Scientist: The target is a non-catalytic module family EXPN protein from the Agaricomycetes fungi, possibly just one domain of it. Its sequence is: MRLLVQLFALATLFTMTAAQNHTGTLFTFDPGLGACGFTNTSDQSVASVSQTFFSAFPGATENPNDNPICTHTLTITFHNTSVTAQIVDVCPGCPDFNVGLSPSAFTKFAPISQGIVNNVTWVVN

The starting design is a helical minibinder of 74 residues: SKLIKMLKEFLKLLEKLLKKSKEPDFTKKDIFDGIKEMQDFVKNKDFSIETKYYLQQLIQGVKYKLLMEHDANQ

What does the site look like?

Colleague: Every structure and binding outcome here comes from computation, and nothing has been measured. The site includes a target strand running from Thr25 to Phe29, a loop from Asp30 to Ala35, another loop around Pro92, and the stretch from Ile112 to Asn118. It mixes nonpolar surface with exposed backbone and the acidic Asp30 and Asp89. The binder meets it with its second and third helices.

Scientist: The first round mutates Phe32 to Trp, in the binder's second helix. Would it bind better or worse?

Colleague: Worse, by the prediction, so Phe32 stays. Phenylalanine rests against the target's Thr28, Ile112 and Ser113. Tryptophan keeps those, reaches Gly115 and hydrogen bonds to the Ser113 backbone. Other contacts shift, with the binder's Tyr64 leaving the target's Cys91. Perhaps the larger ring disturbs the neighbouring fit.

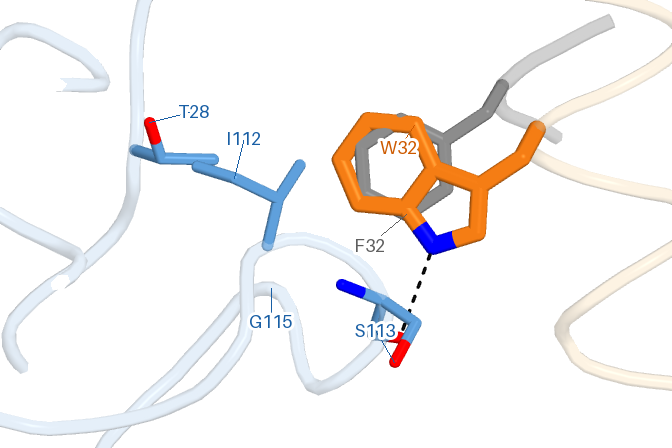
Phe32 to Trp beside Thr28, Ile112, Ser113 and Gly115, with the old side chain gray, the new one orange and the target's residues blue. Throughout, dashed lines are the polar contacts of just the one model drawn; the text goes by what most predictions agree on, which may be fewer bonds.

Scientist: Where does Gln39 to Tyr, in the same helix, land relative to the starting design?

Colleague: Below it in predicted binding. Both side chains touch the target's Asp30 and hydrogen bond to it, and the binder's Lys63 even gains a bond to the target's Thr28 backbone. The contacts don't explain the drop, though a bulky ring may be awkward here.

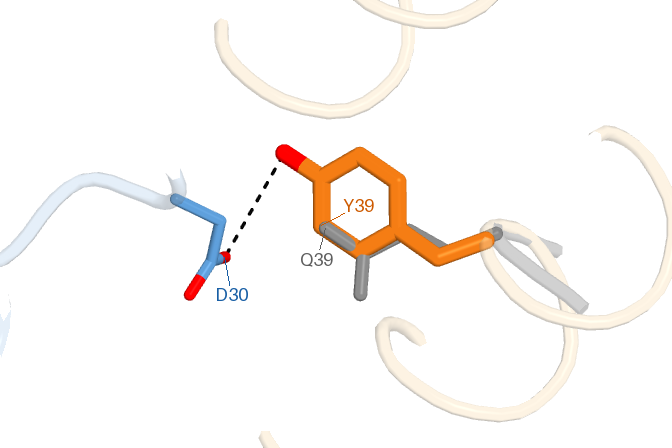
Gln39 to Tyr beside the target's Asp30.

Scientist: Does Gln57 to Ile, in the third helix, damage binding?

Colleague: It does; modelled binding suffers. Glutamine lies against the target's Pro92 and hydrogen bonds to Asp89. Isoleucine still meets the proline but has no polar group to offer the aspartate, which probably accounts for the loss.

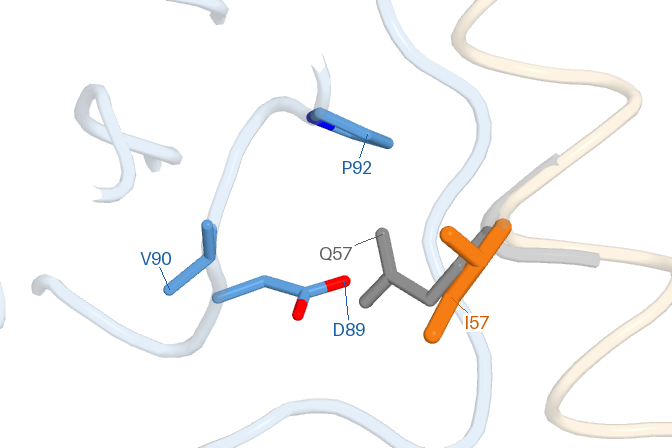
Gln57 to Ile with the target's Asp89, Val90 and Pro92.

Scientist: Back in the second helix, would the binder hold the target more or less tightly after Lys28 to Arg?

Colleague: Less tightly, the prediction says. Both residues are positive, lie along the target's Gln114 and hydrogen bond to its backbone. With the same contacts, the cause is unclear, although arginine's broader tip could be harder to accommodate.

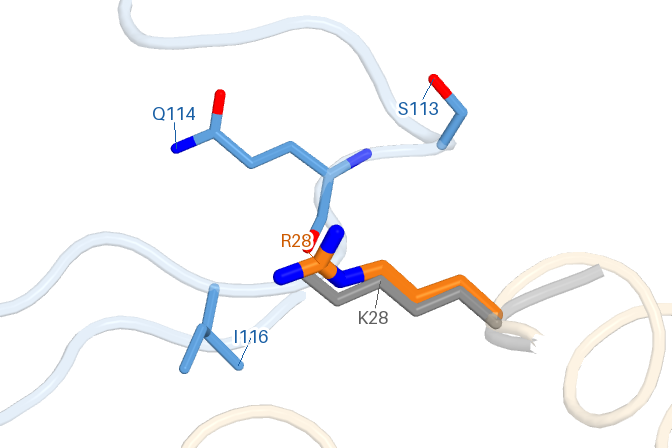
Lys28 to Arg near the target's Ser113, Gln114 and Ile116.

Scientist: Where does Gln60 to Tyr, in the third helix, land?

Colleague: On par in the prediction, so the starting design remains the current lead. Glutamine touches the target's Asp30 and bonds to its backbone. Tyrosine instead settles among Phe27, Phe29, Cys91 and Pro92, and hydrogen bonds to Ser48. The new contacts seem only to make up for what is given up.

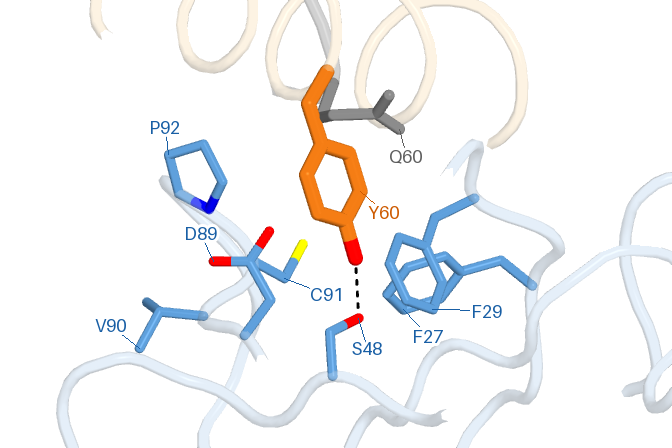
Gln60 to Tyr among the target's Phe27, Phe29, Ser48, Val90, Cys91 and Pro92.

Scientist: Does Gln60 to His hurt binding?

Colleague: It doesn't; predicted binding improves, and this becomes the current lead. Histidine also trades the target's Asp30 for Phe27, Phe29, Cys91 and Pro92, and bonds to Ser48. Unlike tyrosine, it hydrogen bonds to the Val90 backbone too, while the binder's Tyr64 picks up the target's Gly93. A compact ring with two nitrogens may suit a mostly nonpolar hollow that also holds polar partners.

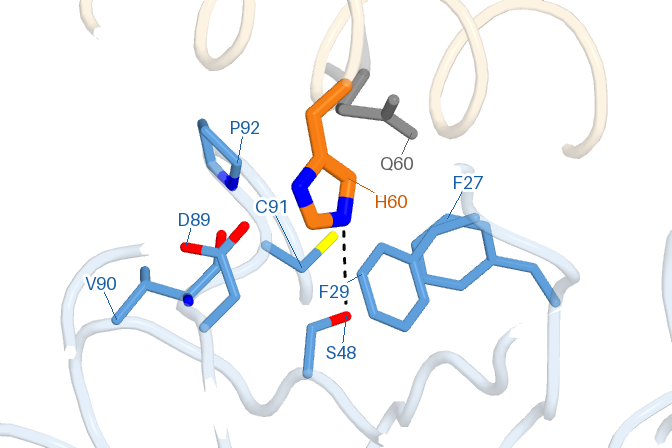
Gln60 to His among the target's Phe27, Phe29, Ser48, Val90, Cys91 and Pro92.

Scientist: With His60 in place, would Leu67 to Gln, further along the third helix, be better or worse?

Colleague: Much worse, according to the model. Leucine covers the target's Gly115 and Ile116, whereas glutamine reaches only Ile116. The binder's Phe32 and His60 also lose the target's Thr28 and Phe27, respectively. A polar amide looks like a poor partner for this nonpolar patch.

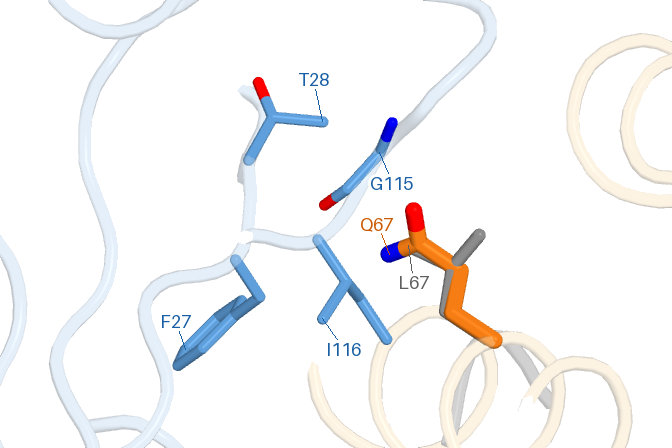
Leu67 to Gln with the target's Phe27, Thr28, Gly115 and Ile116.

Scientist: How does Tyr53 to Leu, earlier in that helix, compare with the current lead?

Colleague: It is expected to be level, and isn't carried forward. Tyrosine spans the target's Leu33, Gly34 and Ala35, and leucine keeps all but Ala35. The binder's Gln57, which bonds to the target's Val90 backbone in the current lead, switches back to Asp89. The aromatic ring appears dispensable.

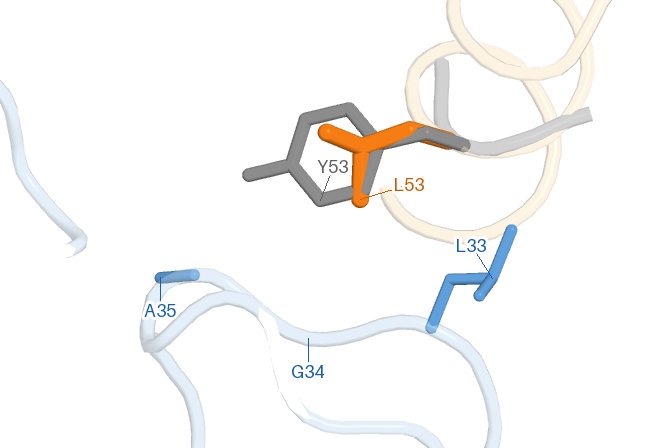
Tyr53 to Leu beside the target's Leu33, Gly34 and Ala35.

Scientist: Is Gln39 to Asn damaging?

Colleague: No, computed binding improves, and Asn39 joins His60 in the current lead. Asparagine keeps the hydrogen bond to the target's Asp30 without pressing against it as glutamine does. Since tyrosine fares worse here, I infer that a short donor serves best, perhaps because it crowds the aspartate less.

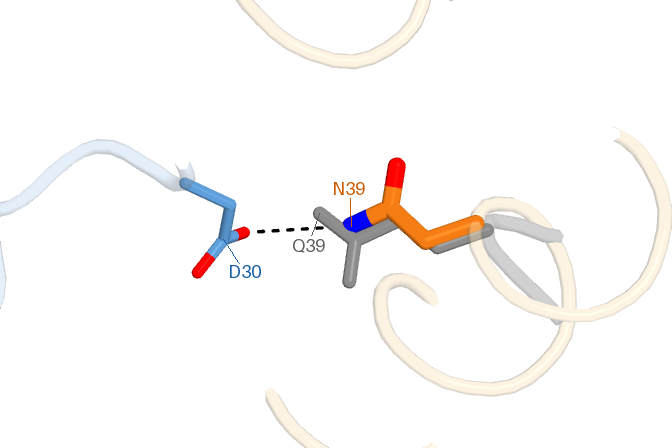
Gln39 to Asn beside the target's Asp30.

Scientist: Would the binder do better or worse after Lys28 to Tyr?

Colleague: Far worse, as modelled. Lysine's contact and backbone bond with the target's Gln114 give way to a ring that only grazes Ser113 and Gln114. The binder's Leu67 gains the target's Phe27, but that doesn't compensate. The stiff ring may be unable to lie along this surface.

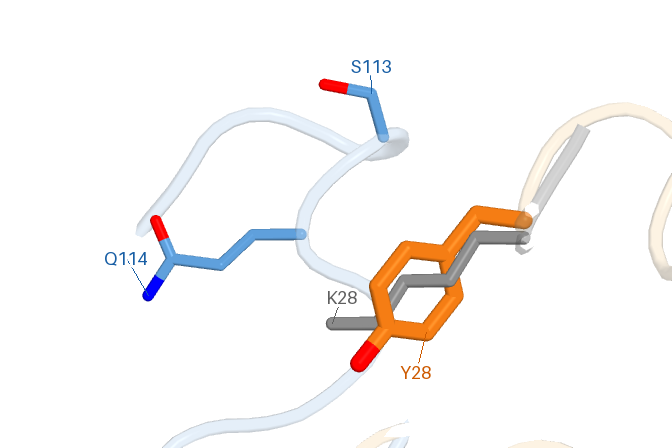
Lys28 to Tyr near the target's Ser113 and Gln114.

Scientist: Where does the Leu67 to Ser variant fall?

Colleague: Far below the current lead in predicted binding. Serine keeps the target's Ile116 but loses Gly115, and the binder's Phe32 again comes away from the target's Thr28. Being small and polar, serine probably leaves the patch poorly covered.

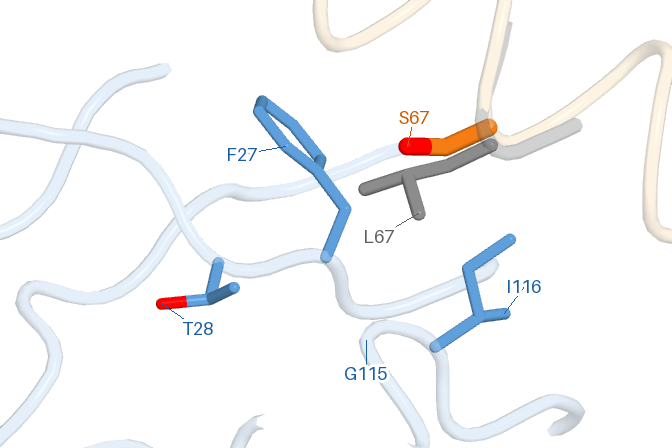
Leu67 to Ser with the target's Phe27, Thr28, Gly115 and Ile116.

Scientist: Does Lys28 to Leu weaken binding?

Colleague: It doesn't; predicted binding holds steady, and the current lead keeps lysine. Leucine loses the backbone bond but still rests on the target's Gln114, while the binder's Phe32 and Leu67 gain the target's Gly115 and Phe27, respectively. Taken with arginine and tyrosine, this suggests that an aliphatic chain without a bulky end matters more than charge.

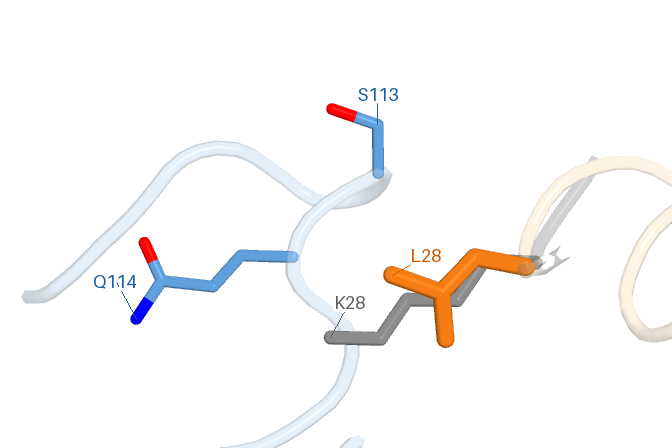
Lys28 to Leu near the target's Ser113 and Gln114.

Scientist: Is Lys63 to Arg, in the third helix, better or worse?

Colleague: The prediction is much worse. In the current lead, lysine lies against the target's Thr28 and forms a salt bridge with Asp30. Arginine keeps both, adding contact with Phe29 and a bond to the Thr28 backbone. Those contacts don't account for the fall, but they show that retaining a salt bridge is no guarantee.

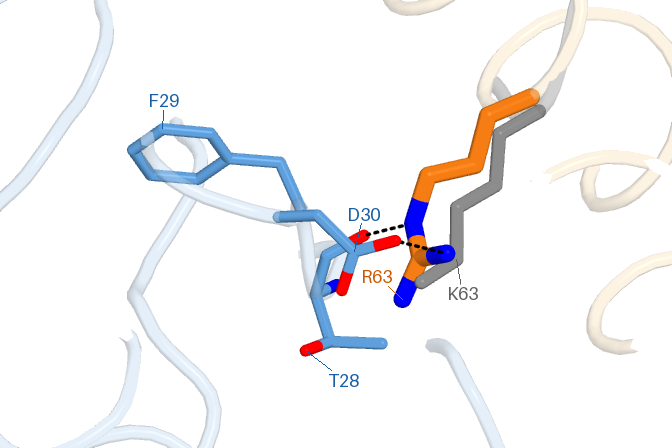
Lys63 to Arg with the target's Thr28, Phe29 and Asp30.

Scientist: Where does Leu67 to Asn land?

Colleague: Far below the current lead, by the computation. Asparagine only skims the target's Gln114, Gly115 and Ile116. The binder's Phe32 loses the target's Thr28 and Ser113, and its Tyr64 loses the target's Gly93. Asparagine is close to leucine in size, so polarity is the likelier problem.

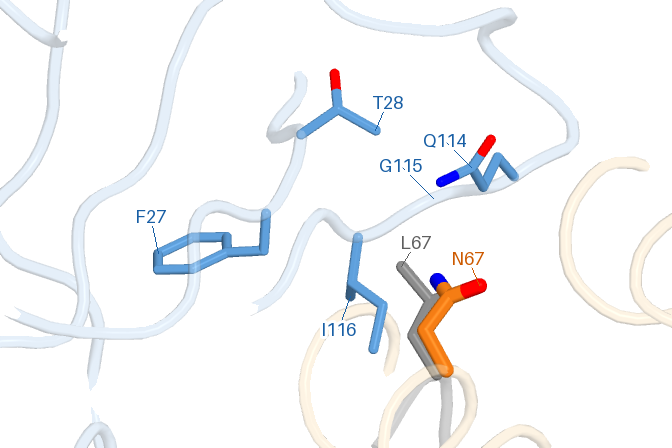
Leu67 to Asn with the target's Phe27, Thr28, Gln114, Gly115 and Ile116.

Scientist: Does Leu67 to Glu harm binding?

Colleague: Yes, predicted binding suffers badly. The variant can't be placed reliably on the target, so there are no new contacts to read. Burying a negative charge where leucine meets the target's Gly115 and Ile116 would be costly, which fits the other polar replacements.

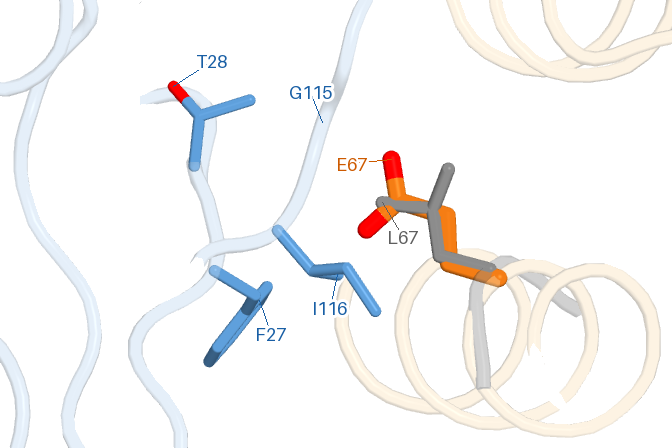
Leu67 to Glu, laid onto the earlier design's pose, with the target's Phe27, Thr28, Gly115 and Ile116.

Scientist: Would binding be better or worse after Tyr53 to Lys?

Colleague: Neither; it is expected to be similar, and Tyr53 stays. Lysine keeps only the target's Leu33, giving up Gly34 and Ala35, while the binder's Phe32 and Leu67 gain the target's Gly115 and Phe27. With leucine also tolerated, this position seems undemanding, provided perhaps that something reaches Leu33.

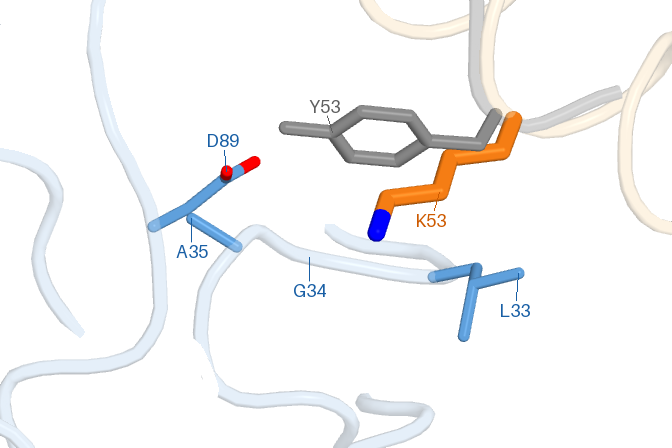
Tyr53 to Lys with the target's Leu33, Gly34, Ala35 and Asp89.

Scientist: How does Gly61 to Trp, in the third helix, rank against the current lead?

Colleague: Below it in modelled binding. Glycine hardly reaches the target's Pro92. Tryptophan makes real contact with it, but the binder's Tyr64 loses the target's Gly93. The large ring may nudge the helix away from this loop.

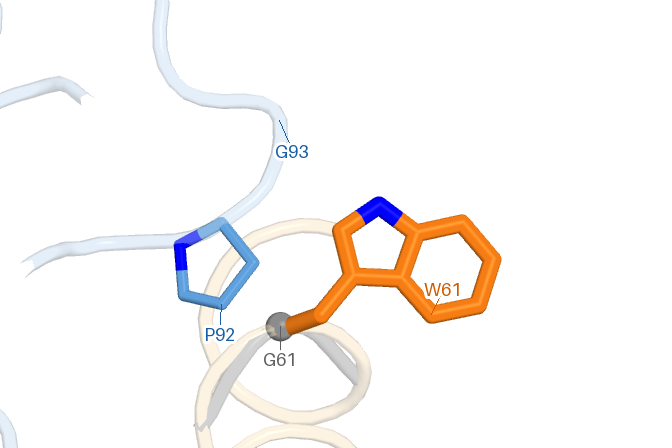
Gly61 to Trp beside the target's Pro92 and Gly93.

Scientist: Does Lys63 to Gln damage binding?

Colleague: It does in the prediction, though by less than arginine. Glutamine touches the target's Phe29 and bonds to the backbones of Thr28 and Asp30, but the salt bridge goes, as does the bond from the binder's Asn39 to that aspartate. Leaving Asp30 without these partners plausibly hurts. Given the arginine result, lysine's slender shape probably matters along with its charge.

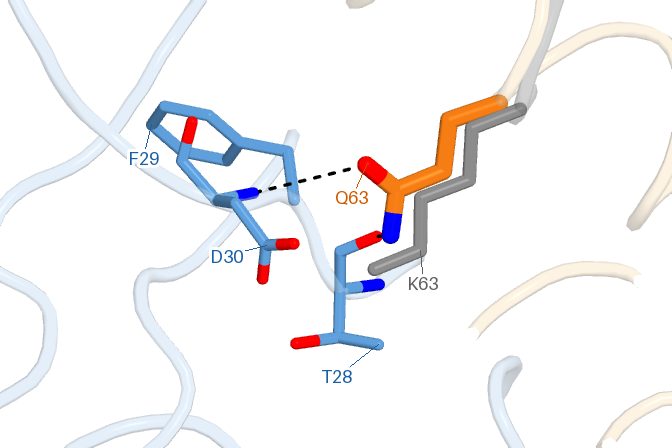
Lys63 to Gln with the target's Thr28, Phe29 and Asp30.

Scientist: And after Lys63 to Pro, better or worse?

Colleague: Predicted binding is far worse, and no dependable bound arrangement emerges. Proline can't form lysine's salt bridge with the target's Asp30. It also lacks the backbone hydrogen a helix needs, so it may distort the helix that supplies most of the interface.

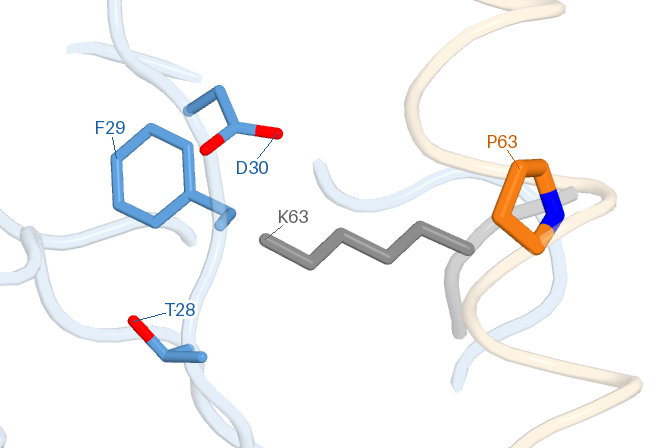
Lys63 to Pro, laid onto the earlier design's pose, with the target's Thr28, Phe29 and Asp30.

Scientist: Which design comes out best overall?

Colleague: The one carrying Gln60 to His and Gln39 to Asn. It is predicted to bind far better than the start, with a confidently modelled interface. Its sequence is: SKLIKMLKEFLKLLEKLLKKSKEPDFTKKDIFDGIKEMNDFVKNKDFSIETKYYLQQLIHGVKYKLLMEHDANQ

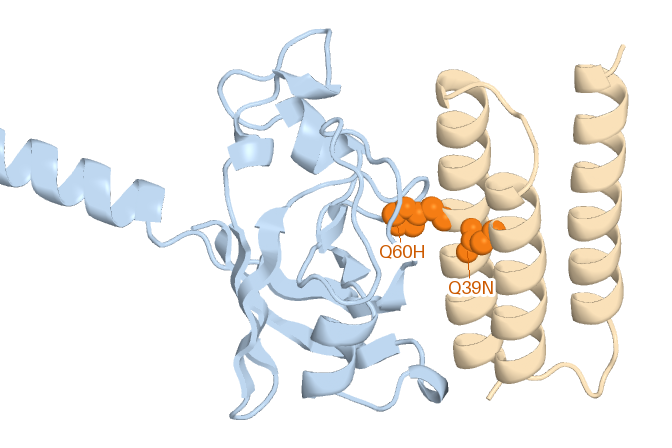
The whole final complex, with the target pale blue, the binder pale orange and the side chains that differ from the start as orange spheres.

Scientist: So what does this target want from a binder?

Colleague: The predictions favor a third helix with histidine at 60, fitting by the target's Phe27 and Phe29 and bonding to Ser48 and the Val90 backbone. They favor nonpolar leucine at 67, over the target's Gly115 and Ile116. For the target's Asp30, they prefer lysine at binder position 63 and a short asparagine at 39.

Around these, they favor phenylalanine at 32, a hydrogen-bonding glutamine at 57, and lysine or leucine at 28, while 53 accepts varied side chains. The binder's Tyr64 lies between the target's Phe27 and the Cys91 to Pro95 loop, and its Met68 and Asp71 meet the target's Ile116, but these are never mutated, so their importance is untested.

The predictions argue against polar or charged residues at 67, arginine, glutamine or proline at 63, and isoleucine at 57. They also disfavor tryptophan at 32 or 61, tyrosine at 28 or 39, and arginine at 28. On this surface, a close fit appears to count for more than added bulk or extra contacts.